Q: What is the target, and where does the binder sit?

A: It is the protein component of ribonuclease P, a tRNA-processing enzyme, from the Parcubacteria group. A nanobody sits against helices and strands bearing aromatic and positively charged side chains. The structures and binding effects here are all computed, not measured.

Q: The target sequence is: MLPFKNRIKKEKDFRKVFNAGKFVSLDFVSIKFSSNNLAETRFGFIVSKKVSKKAVTRNRLKRIFREQTRLNLKNIKPGLDVVVIVKSSQITSVEARRILLELFKRANILNQ

The starting nanobody, numbered sequentially rather than by an antibody scheme, is: EVQLVESGGGLVQAGGSLRLSCVASGIDVDDNVMAWYRQPPGNERDWVATIVADLTFYADSVKGRFTVSRDNAKNTLYLQMNSLEPEDTATYYCWDYENQIWGQGTLVTVSS

Predicted structure:
């Protein structure tokens, strides 16, 4: 499970990411991210009811993306707030891993 | 080709209301991360609001007065502006984060 210290929790912190920051998209997944002046990188996950009306499906997608993010934490630069936006209900764990790694690479937020 | 066309600007007295429209082509408004910005005369563009999935985020200066929405059937992004103040005078632009494209803008003038 993604550690609590690596989670964006406050609306104002989401708002700051959407006010400023960079945006990258791939295969129905997007990230928006900006500096946070903290020691840790934090993540937020957005899946709309439009992607699926079923809460079970939306929660499954959030869980998949949180777990793939957790598995890559050591490879991610510190000091960022990153919002992950999921726009399809048909993404498997294997696909989520591939998409997230490529997005992080394109965003230049991976360690050397 | 992606195009964004704003409309609904005009002259309004302080305390009044306007609804701006941003009609999109080449994208599905509901699938993208979209925003409203404004440029006061002689100033830089300022962030107004962002809509992502079912969530909306607002600049402090407009929170409680402005509402972003979208209509999939018309492929249109809206900005409902209430309790307008002279400081809201600006050219208003819609922005598509994914394609990084602006509309042409629509002028709003708020008189005292």
């Amino acid at each position: 499970m993604l550690p609590f210290k690596n989670r964006i929790k406050k609306e104002k912190d989401f708002r700051k990411v959407f006010n400023a920051g960079k945006f990258v998209s791939l295969d129905f997944v997007s990230i928006k991210f900006s500096s946070n002046n903290l020691a840790e990188t934090r993540f937020g996950f957005i899946v709309s009811k439009k992607v699926s009306k079923k809460a079970v499906t939306r929660n499954r997608l959030k869980r998949i993306f949180r777990e793939q993010t957790r598995l890559n934490l050591k490879n991610i630069k510190p000091g960022l707030d990153v919002v992950v936006i999921v726009k399809s209900s048909q993404i498997t764990s294997v696909e989520a891993r591939r998409i997230l790694l490529e997005l992080f690479k394109r965003a230049n937020i991976l360690n050397q | 080709e992606v195009q964004l066309v704003e409309s609904g600007g005009g002259l309004v007295q302080a305390g009044g209301s306007l609804r701006l429209s941003c009609v999109a082509s080449g994208i599905d408004v509901d699938d993208n991360v979209m925003a409203w910005y404004r440029q006061p005369p002689g100033n830089e563009r300022d962030w107004v609001a962002t809509i992502v999935a079912d969530l909306t985020f607002y600049a402090d200066s407009v929170k409680g007065r402005f509402t972003v929405s979208r209509d999939n059937a018309k492929n249109t992004l809206y900005l409902q502006m209430n309790s307008l103040e002279p400081e809201d005078t600006a050219t208003y632009y819609c922005w598509d984060y994914e394609n990084q494209i602006w509309g042409q803008g629509t002028l709003v003038t708020v008189s005292s």

In the first trial, binder Asp54 in CDR2 grazes target Lys49. Would D54Y make the binder better?

A: Probably not; it looks worse. No reliable pose emerges, perhaps because the ring is too bulky here.

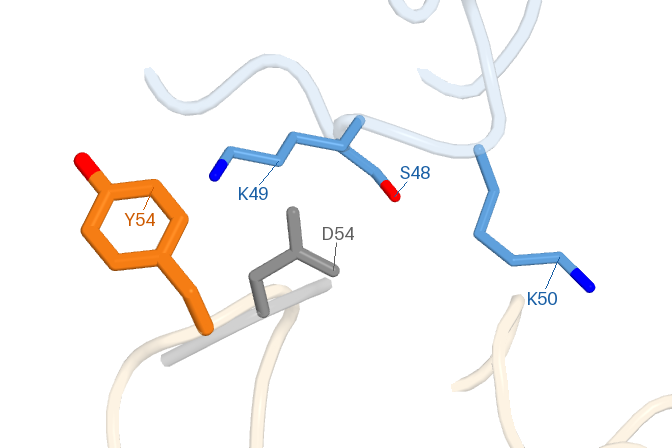
D54Y near target Ser48, Lys49 and Lys50, with the old side chain gray, the new one orange and target residues blue. Throughout, dashed lines are the polar contacts of just the one model drawn; the description keeps to bonds found in a majority of the models.

Q: Glu98 in CDR3 rests on target Phe23 and forms a salt bridge with Lys87. Is E98H worth ordering?

A: Predicted binding drops sharply, and the pose is uncertain. Histidine lacks the negative charge that probably holds the lysine.

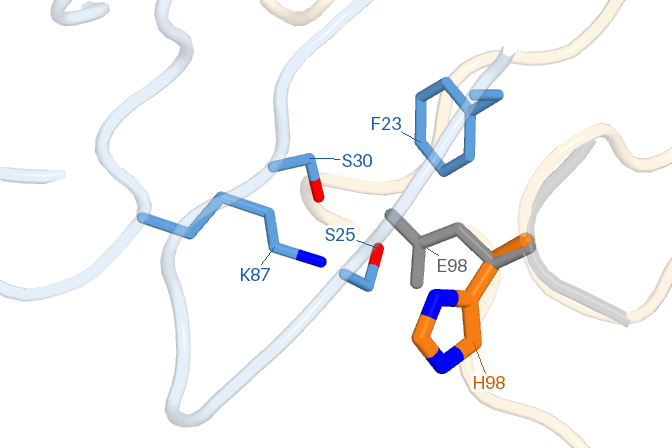
E98H, overlaid on the earlier pose, near target Phe23, Ser25, Ser30 and Lys87.

Q: In CDR2, Val52 lies against target Phe18, Ile46 and Ile85, and Ala53 against Ser48. Do V52A and A53P together help?

A: No, predicted binding is far worse, with no dependable pose. Alanine may leave a hydrophobic gap, or proline may distort the loop; the trial cannot separate them.

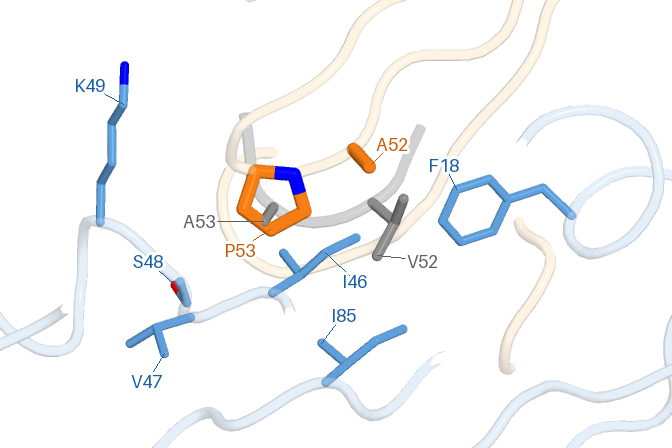
V52A and A53P near target Phe18, Ile46, Ser48 and Ile85.

Q: Gln100 in CDR3 has no lasting target contact. Does Q100K bring stronger binding?

A: Yes, stronger binding is predicted, and this becomes the reference, the design to beat. Lysine makes no lasting contact either, so the contacts don't explain the gain.

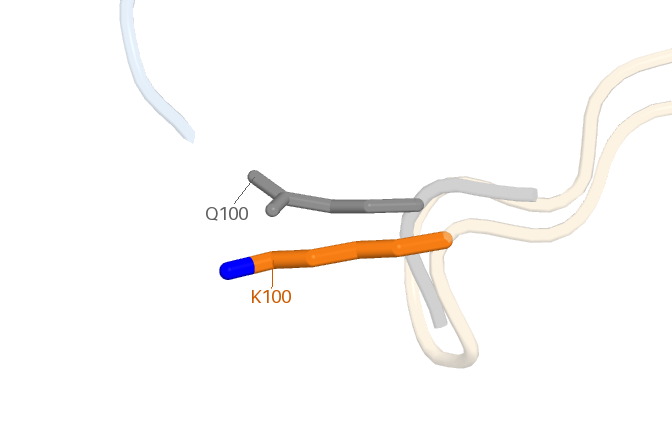
Q100K, with no target residue close enough to draw.

Q: In this reference, Asp54 touches target Lys49 and forms a salt bridge with it. Would D54Q be better?

A: Probably, yes, and it is carried forward. Gln54 still touches Lys49 and hydrogen-bonds to the target backbone at Val47 and Lys49, while binder Glu98 gains a hydrogen bond to target Ser30. The longer amide seems to reach backbone groups worth more than the salt bridge.

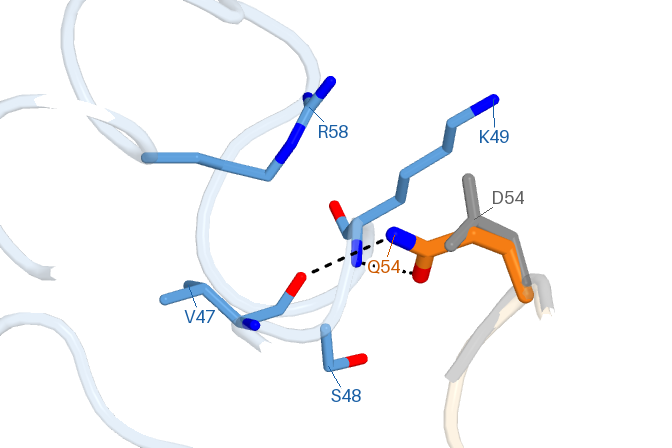
D54Q near target Val47, Ser48, Lys49 and Arg58.

Q: Glu98 now hydrogen-bonds to target Ser25 and Ser30, besides meeting Phe23 and Lys87. Does E98Y bind better or worse?

A: Far worse, by prediction, with no trustworthy pose. Like histidine, tyrosine probably cannot replace a carboxylate among these polar partners.

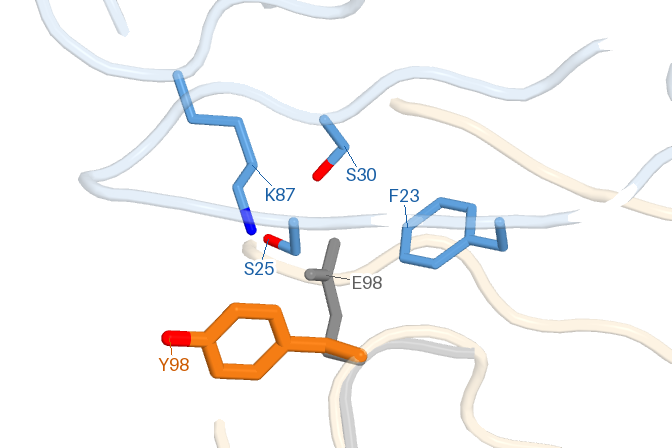
E98Y, overlaid on the earlier pose, near target Phe23, Ser25, Ser30 and Lys87.

Q: Asp30 in CDR1 only brushes target Lys50 here. Does D30E help when combined with E98Y, at that same glutamate?

A: No, predicted binding falls steeply and the pose is unresolved. E98Y does that alone, so little can be said about D30E.

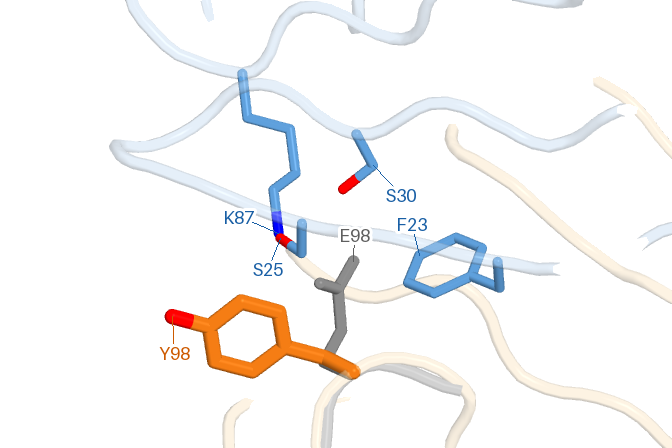
E98Y in the double mutant, overlaid on the earlier pose, near target Phe23, Ser25, Ser30 and Lys87.

Q: Val33 in CDR1 sits against target Phe23. Does V33T strengthen binding?

A: No, it is predicted to weaken. Threonine keeps the contact, but binder Glu98 loses both serine hydrogen bonds. A hydroxyl may suit the aromatic surface less well than a methyl.

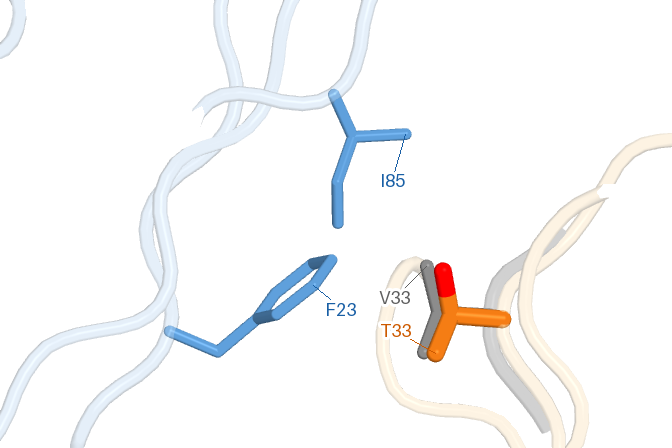
V33T near target Phe23 and Ile85.

Q: Phe57 in CDR2 covers target Glu11, Phe14, Arg15 and Phe18. Would F57L be an improvement?

A: Probably not; it looks far worse. Leucine misses Glu11, and binder Leu55 loses target Ile46. New hydrogen bonds, from binder Tyr58's backbone to target Arg15 and binder Tyr97 to target Phe18's backbone, don't compensate. The broad ring probably fills this surface better.

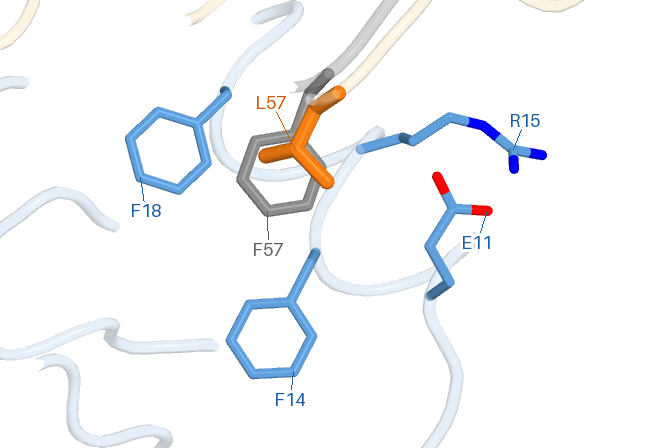
F57L near target Glu11, Phe14, Arg15 and Phe18.

Q: Gln54 bonds to the target backbone at Val47 and Lys49. Is Q54V one to order?

A: Expected binding is much poorer, and no convincing pose appears. Valine's side chain cannot form hydrogen bonds, which probably matter here.

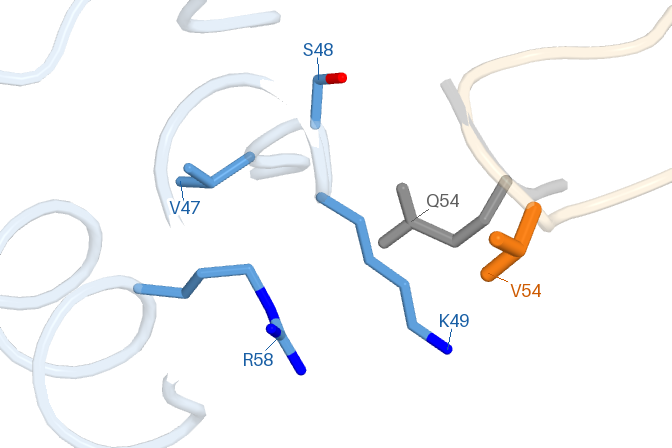
Q54V near target Val47, Ser48, Lys49 and Arg58.

Q: Asp28 in CDR1 forms a salt bridge with target Lys50. Does D28E help?

A: No, predicted binding stays about the same, so the reference stands. Glutamate holds no steady contact, suggesting that this bridge contributes little.

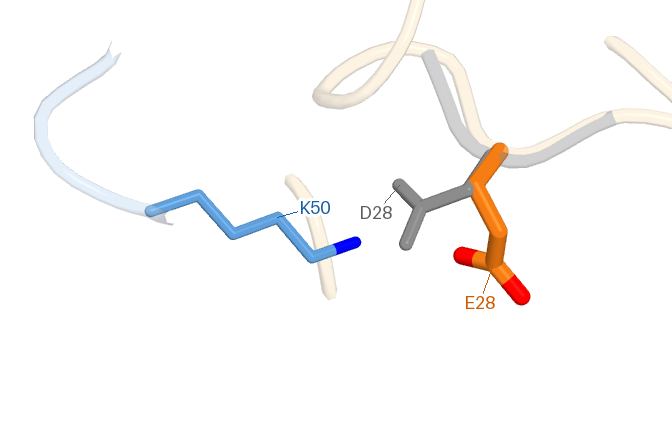
D28E near target Lys50.

Q: Tyr58 in CDR2 skims target Arg15, and Tyr97 in CDR3 leans on Phe23 and Lys32. Do Y58G and Y97I bring stronger binding?

A: No, modelled binding weakens. Gly58's backbone hydrogen-bonds to Arg15 and Ile97 keeps both contacts, but binder Glu98 loses its serine bonds. That loss may matter, though neither mutation can be singled out.

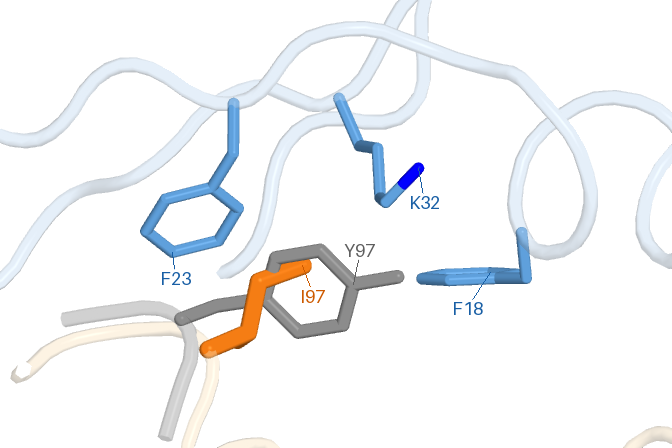
Y97I near target Phe18, Phe23 and Lys32.

Q: Would F57N, replacing the ring over target Glu11, Phe14, Arg15 and Phe18, make the binder better?

A: Probably not; it looks far worse, without a credible pose. A small polar amide is probably a poor cover for two phenylalanines.

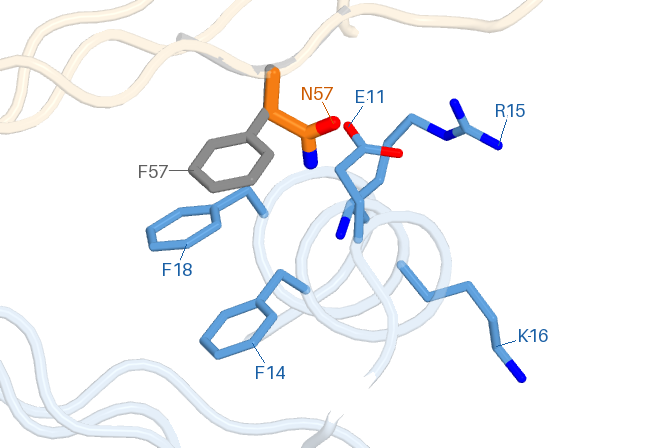
F57N, overlaid on the earlier pose, near target Glu11, Phe14, Arg15 and Phe18.

Q: Tyr97 touches target Phe23 and Lys32, while Asn99 in CDR3 has no steady partner. Does Y97E with N99S bind better or worse?

A: Better; predicted binding improves, making this the reference. Glu97 keeps both contacts and adds a salt bridge to Lys32, Ser99 stays free, and binder Gln54 gains contact with target Ser48. The charge pairing is a plausible reason, but neither mutation is tested alone.

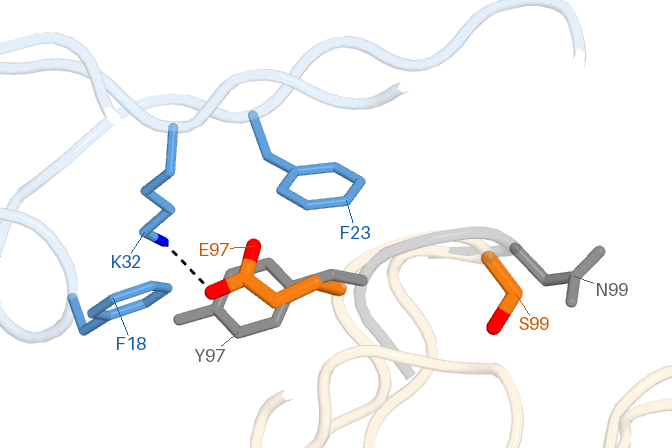
Y97E and N99S, with target Phe18, Phe23 and Lys32.

Q: Phe57 still spans target Glu11, Phe14, Arg15 and Phe18. Does F57I help?

A: No, it is predicted to bind worse. Isoleucine reaches only Arg15 and Phe18, and binder Glu97 stops packing against target Lys32. Hydrophobicity without the ring's breadth seems insufficient.

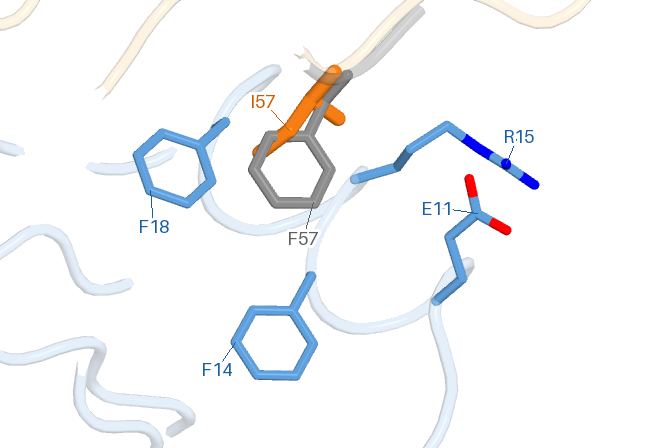
F57I near target Glu11, Phe14, Arg15 and Phe18.

Q: Does F57R, on that same patch, strengthen binding?

A: No, computed binding weakens greatly and no firm pose is found. Arginine could pair with target Glu11, but it probably covers the phenylalanines poorly and may repel Arg15.

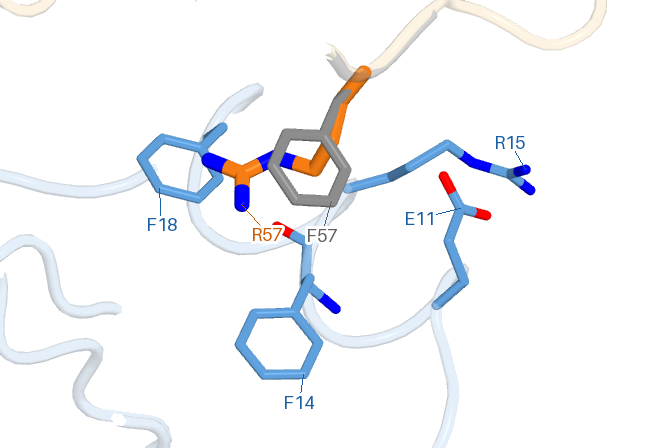
F57R, overlaid on the earlier pose, near target Glu11, Phe14, Arg15 and Phe18.

Q: In this reference, Asp30 forms a salt bridge with target Lys50. Would D30S be better?

A: Probably not; it looks unchanged, and the reference stays. Serine hydrogen-bonds to Lys50 instead, so a neutral polar group seems enough.

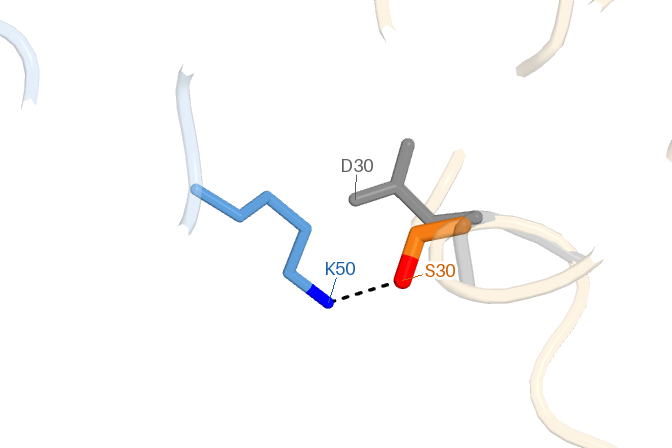
D30S near target Lys50.

Q: Which design is best overall?

A: The one carrying D54Q, Y97E, N99S and Q100K. It is predicted to bind far better than the start, with moderate confidence in the interface.

Its sequence is: EVQLVESGGGLVQAGGSLRLSCVASGIDVDDNVMAWYRQPPGNERDWVATIVAQLTFYADSVKGRFTVSRDNAKNTLYLQMNSLEPEDTATYYCWDEESKIWGQGTLVTVSS

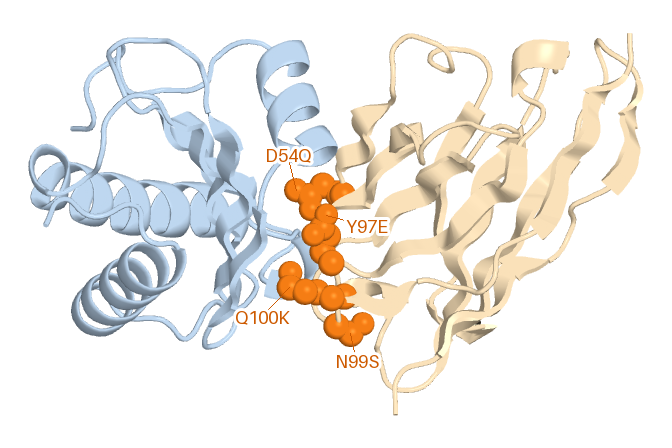
The final complex, with the target pale blue, the binder pale orange and side chains differing from the start as orange spheres.

Q: What does this target want from a binder?

A: The predictions favor a hydrophobic center with polar partners around it. Binder Phe57 covers target Phe14 and Phe18 and beats every replacement tried. Val33 lies against target Phe23, and Val52 against Phe18, Ile46 and Ile85. Binder Trp47 and Thr50 also meet Phe18, but are untested.

Around that center, they favor glutamine at binder position 54 to bond with the target backbone, glutamate at 98 for target Lys87, and probably glutamate at 97 for target Lys32. Lys100 is favored for unclear reasons, while positions 28 and 30 tolerate the single mutations tried.

They argue against losing the ring at 57, putting a ring at 98, using tyrosine or valine at 54, adding a hydroxyl at 33, and combining V52A with A53P.